Designing a Helical Minibinder for a Bacterial Archease Domain

How does a small helical protein grip a surface that mixes charged groups, greasy side chains and exposed backbone? Nonpolar patches gain from being covered, but polar groups give up water on burial and need new partners. This site, on a bacterial archease domain-containing protein, poses both demands. All structures and outcomes here are computed predictions, with no experimental affinity data behind them.

The target sequence: MRSPKRSGFRSIAHTADVGFKLYGETLADIFVQGAHALYGMMVDRRRLRALESRMVAVDAPDREALLIAWLNHLLYLFDTTGFLGKQIDILDLSDVNLGARMQGEKLDPERHDLKTGVKAATYHKLAVRQTQAGWEATVIFDL

The starting binder, 63 residues long: SEEEARRRIELRKKIARAKAALKFLSERLKKAEKSGNKKFIRYFRSRMRYYEDQIRAAEEKLQ

Co-folded model of the target and the binder:
Amino acid sequence: MRSPKRSGFRSIAHTADVGFKLYGETLADIFVQGAHALYGMMVDRRRLRALESRMVAVDAPDREALLIAWLNHLLYLFDTTGFLGKQIDILDLSDVNLGARMQGEKLDPERHDLKTGVKAATYHKLAVRQTQAGWEATVIFDL
Amino acid sequence: SEEEARRRIELRKKIARAKAALKFLSERLKKAEKSGNKKFIRYFRSRMRYYEDQIRAAEEKLQ
Repeated sequence: MRSPKRSGFRSIAHTADVGFKLYGETLADIFVQGAHALYGMMVDRRRLRALESRMVAVDAPDREALLIAWLNHLLYLFDTTGFLGKQIDILDLSDVNLGARMQGEKLDPERHDLKTGVKAATYHKLAVRQTQAGWEATVIFDL
Repeated sequence: SEEEARRRIELRKKIARAKAALKFLSERLKKAEKSGNKKFIRYFRSRMRYYEDQIRAAEEKLQ
């Protein structure tokens, strides 16, 4: 007499890091493209409208930390207000300070679908460097 | 010490910021639950867990 023992497997959600190479002519372009990459993971950016404006400022000890602080602040802004940025204008930038005007809108469940949950921008393999062609960076998001 | 005082201030700021996020996220989660939007429910629960973990870690450091 054989005891039937069920065996099986089930898909589970698992953390998958998503990384981006960011590039541009200026350091400011890196911050703009980082924001575009973040919001593009969260929603279809083509569905975003530039309906309201917000001023954002962040500080950090160095350029790499500033990029991480910027991206995590944008996540925090979404988590506290629902704001999603469509257009980003960097107004002030140094290695340790950033000021930006963002134009966008709050999440509207009838017009926007949330895509990927982004937990945070991380220091893993983080790099920001100047090149002959301009600037580039690597950033990895924890999902 | 001055360094320790500064660190404690930063930890308390982190907790306050996380609590603000949790308040907003819980209201969004309630709306998503009413509408039955599974994707939004998963998203907001995940964000809330992130901030709950941040609070726990920061409170542990303040002890």

On the target, a helical stretch presents Y76, F78, D79, T80 and T81. Loop residues include G82, L107, P109 and D113 through V118, followed by K119 and A120 in a strand. The binder's first helix lies mainly against the helical stretch, while its second also reaches the long loop and the strand. Each mutant is compared with the parent sequence, meaning the best design so far.

1. Here is how the A21I mutant fares: it is predicted to bind the target worse. In the binder's first helix, A21 rests against target D79, whereas isoleucine touches target Y76 instead. Binder R17 loses its hold on Y76, and binder F24 leaves target G82. The branched side chain may be too bulky for this spot, nudging the helix away. The parent sequence stays.

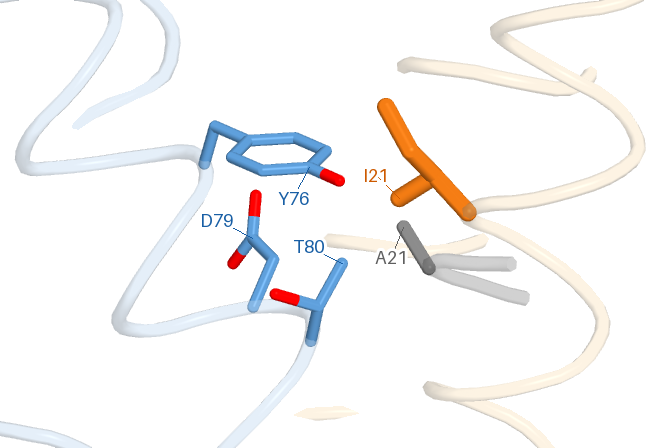
A21I near target Y76, D79 and T80, with the old side chain gray, the new one orange and target residues blue. In every panel, a dashed line is a polar contact in that particular model; a bond that most other predictions lack is treated as absent in the text.

2. Applying A21S, L25F, R47K and Y51W together yields a far looser predicted binder, with no reliable placement on the target. All four original side chains meet target D79: A21 and L25 pack against it, R47 forms a salt bridge, and Y51 makes a hydrogen bond. Disturbing that cluster is a plausible cause, though no single change can be blamed. None is kept.

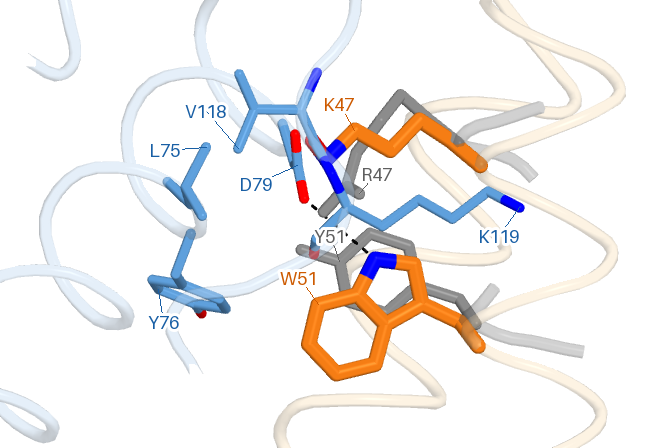
R47K and Y51W beside target Y76, D79, V118 and K119.

3. R17D, F24Y, K39Q and Y43F on the target: probable improvement. Binder D17 still packs on target Y76 but lacks the earlier backbone hydrogen bond. Binder Y24 keeps the phenylalanine's contacts and adds a hydrogen bond to the backbone of target G82. On the second helix, K39 only grazes target L114, whereas Q39 packs against it and bonds to its backbone. Binder F43 retains the tyrosine's contacts, and binder F44 gains target L107. Pairing exposed backbone may help, but the credit belongs to the group. This becomes the parent sequence.

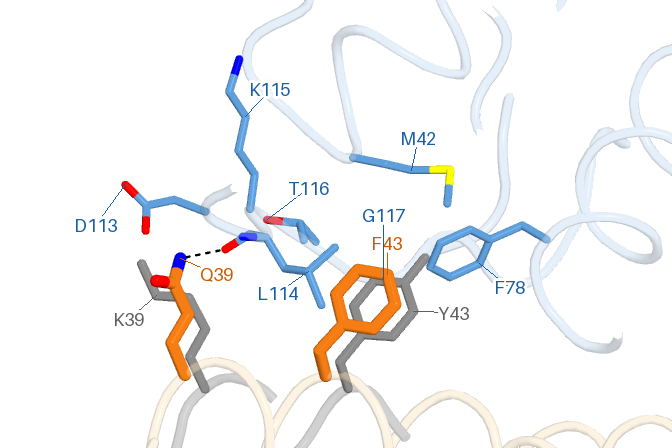
Y43F and K39Q beside target F78, L114, K115, T116 and G117.

4. With the R47N mutant, predicted binding is far worse, and no dependable pose emerges. From the second helix, R47 pairs with target D79 and hydrogen-bonds to the backbone of target V118 and K119. Asparagine is polar, but it is neutral and probably too short to span these partners. Arginine stays.

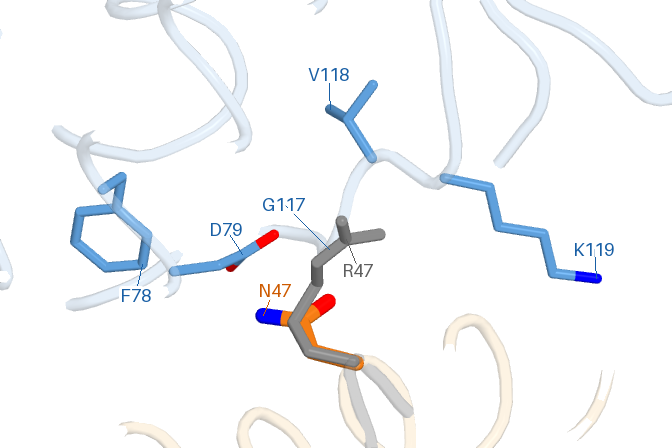
R47N, overlaid on the parent pose, near target D79, V118 and K119.

5. A21L, applied to this binder, yields a much weaker modelled interaction. Alanine fits against target D79, while the leucine mutant finds no convincing docked position. Together with the isoleucine result, this suggests that the helix passes too close to the target for a large side chain. Alanine is retained.

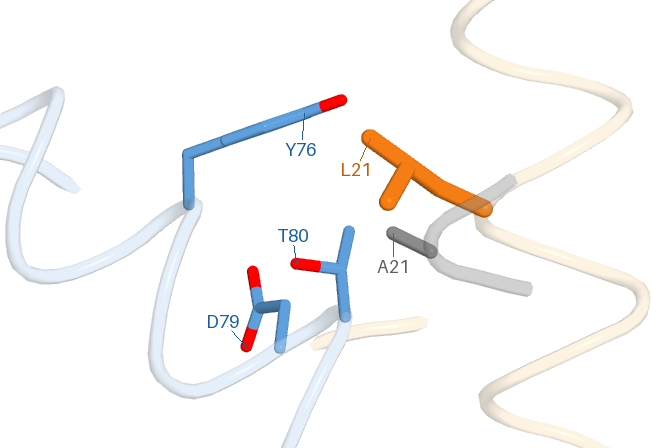
A21L beside target Y76, D79 and T80.

6. A20T, L25F, R47L and Y50L on the target: probable severe impairment. In the parent sequence, A20 brushes target Y76 and T80, L25 meets target D79, and Y50 lies against target K119. The mutant cannot be placed with confidence. Leucine cannot supply the salt bridge or side-chain hydrogen bonds of R47, which might be explanation enough, but the changes are not separated. All are discarded.

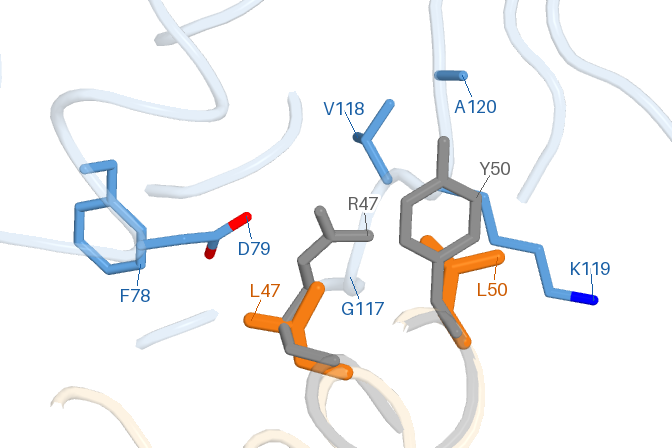
R47L and Y50L, overlaid on the parent pose, near target D79, V118, K119 and A120.

7. The F40L mutant is expected to bind the target worse. Binder F40, on the second helix, covers target L107, P109, D113 and L114, while leucine reaches only P109 and L114. Its neighbours suffer too: binder F43 loses target T116, and binder F44 loses L107 and L114. Leucine seems to support this loop-facing patch less well than a flat ring, and it is not adopted.

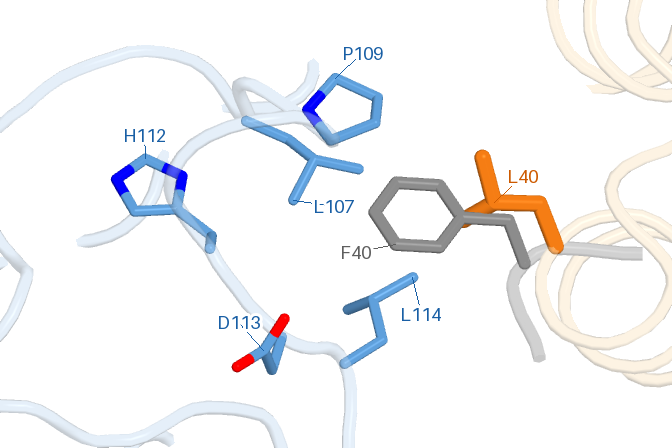
F40L beside target L107, P109, D113 and L114.

8. F43E yields a binder predicted to be far looser, without a trustworthy pose. The ring of binder F43 nestles among target F78, L114, T116 and G117. Glutamate removes that broad nonpolar face and brings a charge that is probably costly to bury there. The parent sequence stands.

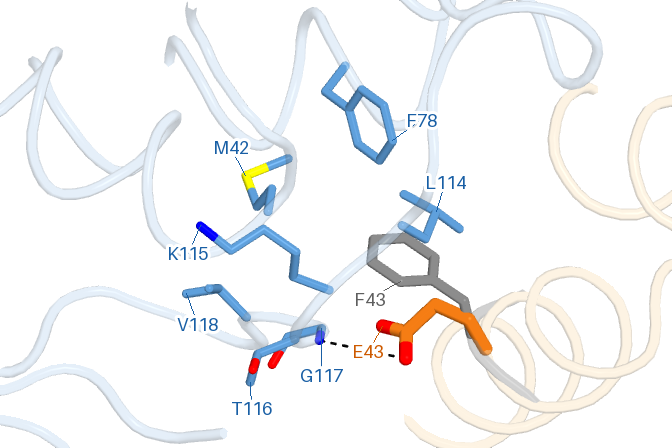
F43E among target F78, L114, T116 and G117.

9. R47M on the target: probable large impairment. Methionine is long and flexible, but cannot reproduce arginine's bonds to target D79, V118 and K119, and no credible complex results. Since asparagine also fares badly, neither length nor polarity alone appears sufficient. R47 is kept.

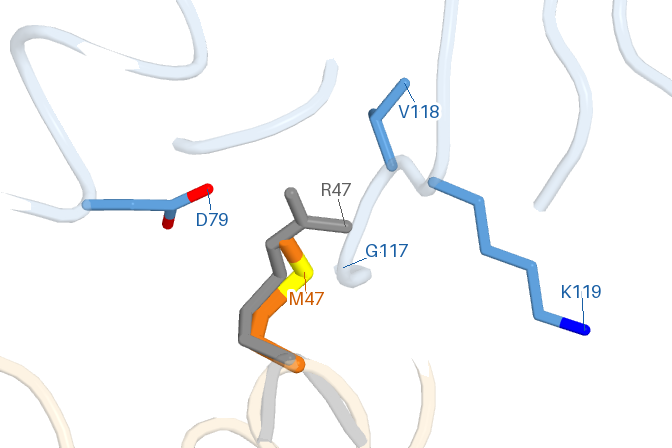
R47M, overlaid on the parent pose, near target D79, V118 and K119.

10. For the Y51L mutant, the prediction is worse binding. Binder Y51, on the second helix, packs against target D79 and hydrogen-bonds to it, whereas leucine scarcely reaches it. Binder Y24 gains a bond to the backbone of target T81, and binder R47 now packs on D79. However, binder L25, F43 and F44 lose target D79, T116 and L114, respectively. Tyrosine's reach and hydroxyl probably both help to seat the helix, and it remains.

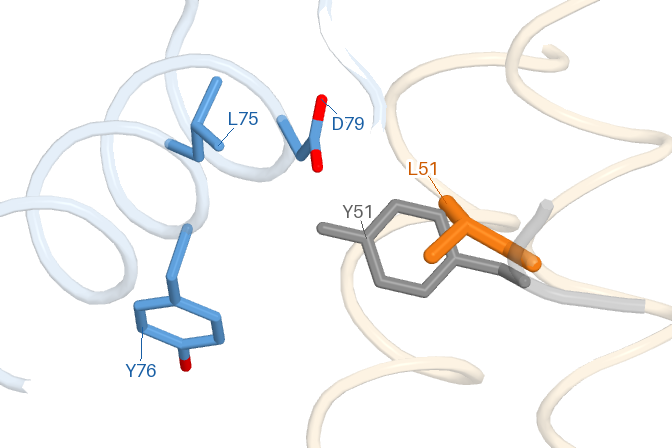
Y51L beside target L75, Y76 and D79.

11. A20D, F43E, F44I and R47Q together yield a much looser computed binder, whose position on the target is unresolved. The changes remove the rings packed against target F78, L107 and L114, along with the salt bridge to target D79. They also put a charge near target Y76 and T80. F43E is already damaging alone, so we learn little about the other three. Nothing is carried forward.

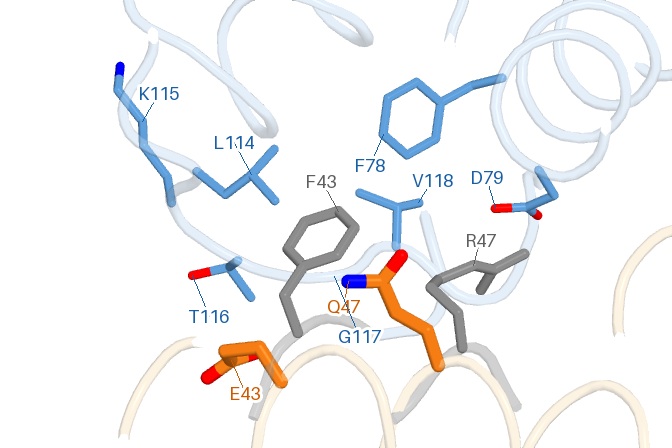
R47Q and F43E, overlaid on the parent pose, near target F78, D79, L114 and V118.

12. F44W on the target: probable impairment. Binder F44 lies against target L107 and L114. Tryptophan keeps L107 but trades L114 for target F78. The larger ring may fit the space between the leucines less well, although this exchange alone does not clearly explain the decline. Phenylalanine stays.

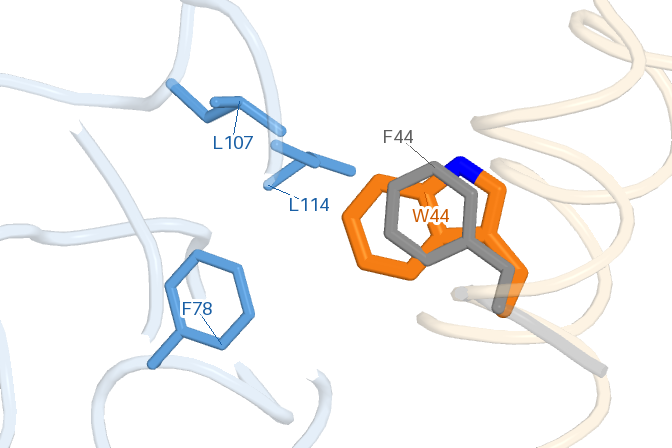
F44W among target F78, L107 and L114.

13. The F40H mutant is predicted to bind the target better. Like leucine earlier, histidine keeps target P109 and L114 while giving up L107 and D113. Unlike leucine, it hydrogen-bonds to the backbone of L114, and the neighbouring binder rings keep their contacts. A flat ring with a polar edge apparently suits a loop that exposes both nonpolar side chains and backbone. H40 enters the parent sequence.

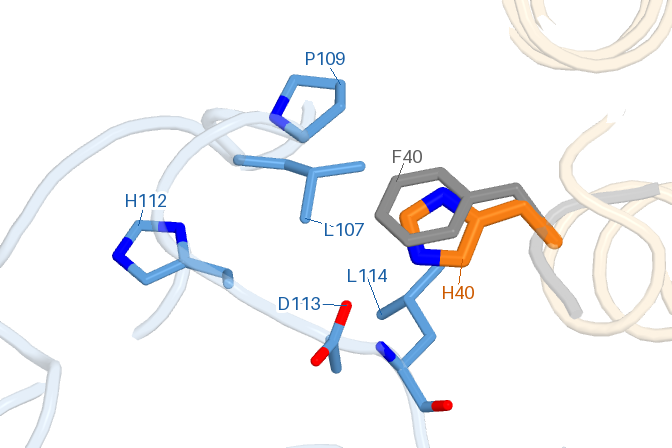
F40H beside target L107, P109, D113 and L114.

14. Q54R yields a binder with about the same predicted strength as the parent sequence. At this position on the second helix, neither glutamine nor arginine makes lasting contact with the target. The added charge presumably has no partner within reach, and the change is not kept.

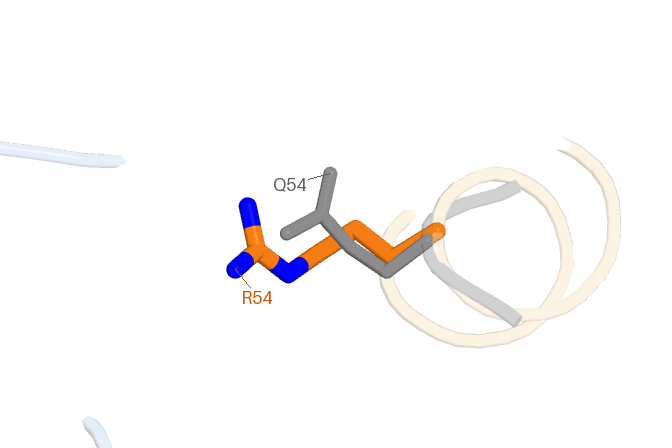
Q54R, with no target residue close enough to be drawn.

15. A20L, A21M, Y24K and Y50H on the target: probable severe impairment, with no well-defined complex. Two binder alanines near target D79 and T80 grow larger. The binder also loses the tyrosine covering target D79 through G82, and the one against target K119. Crowding at position 21 would fit the earlier mutants, but these effects cannot be untangled. The parent sequence is unchanged.

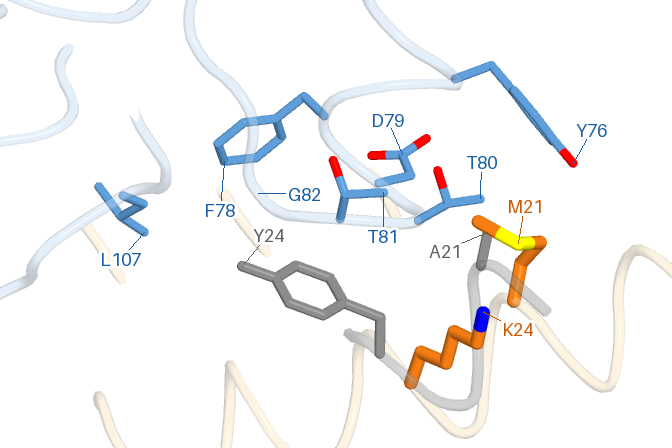
Y24K and A21M beside target Y76, D79, T80, T81 and G82.

16. As for the A20P mutant, it is expected to bind the target better. Binder A20 lightly touches target Y76 and T80, and proline adds only a glancing contact with target D79. That hardly explains the gain. Proline usually strains a helix, so a subtle shift in the first helix's shape is possible, but this is conjecture. P20 joins the parent sequence.

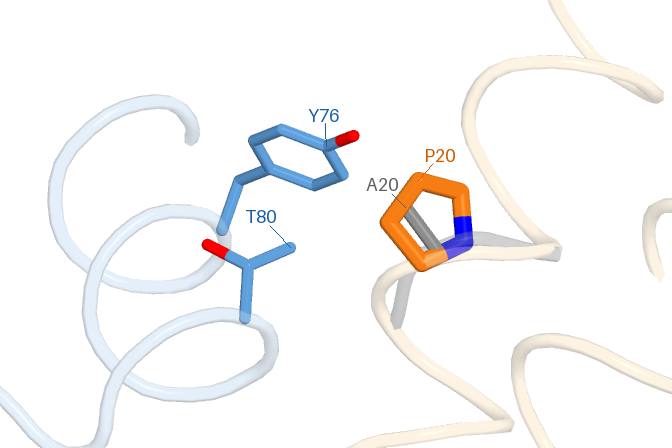
A20P beside target Y76 and T80.

17. F43Y yields a binder roughly equivalent to the parent sequence in predicted affinity. Both rings pack on target F78, L114, T116 and G117. Binder H40 loses its bond to the L114 backbone but touches target L107, while binder Y24 regains a bond to the backbone of target G82. These shifts may offset each other. The hydroxyl appears dispensable, and F43 stays.

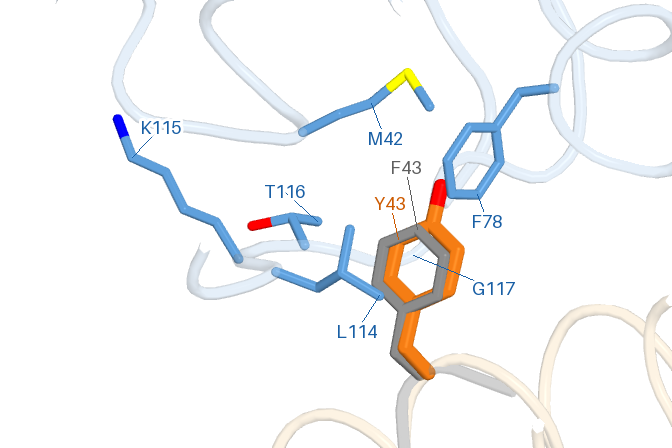
F43Y among target F78, L114, T116 and G117.

The best design overall is mutant 16, which carries R17D, A20P, F24Y, K39Q, F40H and Y43F. It is predicted to bind far better than the starting design, with a confidently modelled interface.

The final sequence: SEEEARRRIELRKKIADAKPALKYLSERLKKAEKSGNKQHIRFFRSRMRYYEDQIRAAEEKLQ

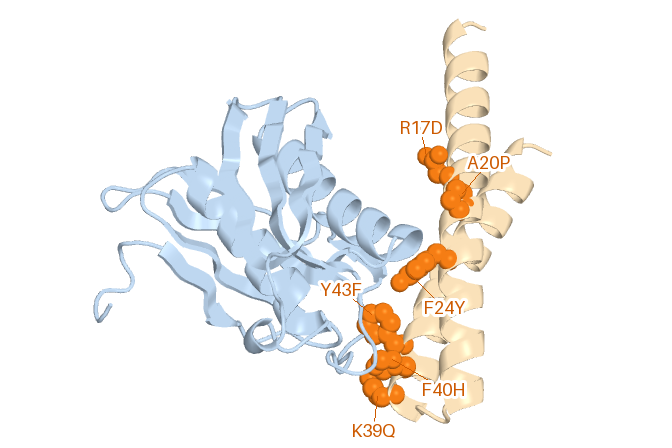
The whole final complex, with the target pale blue, the binder pale orange and side chains that differ from the start as orange spheres.

What does this target want? Around target D79, the predictions favor arginine at binder position 47, linking the acid to the backbone of target V118 and K119. They also favor a hydrogen-bonding tyrosine at 51 and a small alanine at 21. Against target F78 and the long loop, they favor phenylalanine or tyrosine at binder 43, phenylalanine at 44, and histidine at 40, where it can both pack and bond to backbone.

Proline at binder 20 is favored for unclear reasons. Binder D17, Y24 and Q39 are supported only as part of a group, with Q39 bonding to the backbone of target K115 in the final model. Binder L25 and Y50 make contacts but are never changed alone. The predictions argue against replacing R47, adding bulk at 21 or 44, placing an acid at 43, or substituting leucine for the rings at 40 and 51.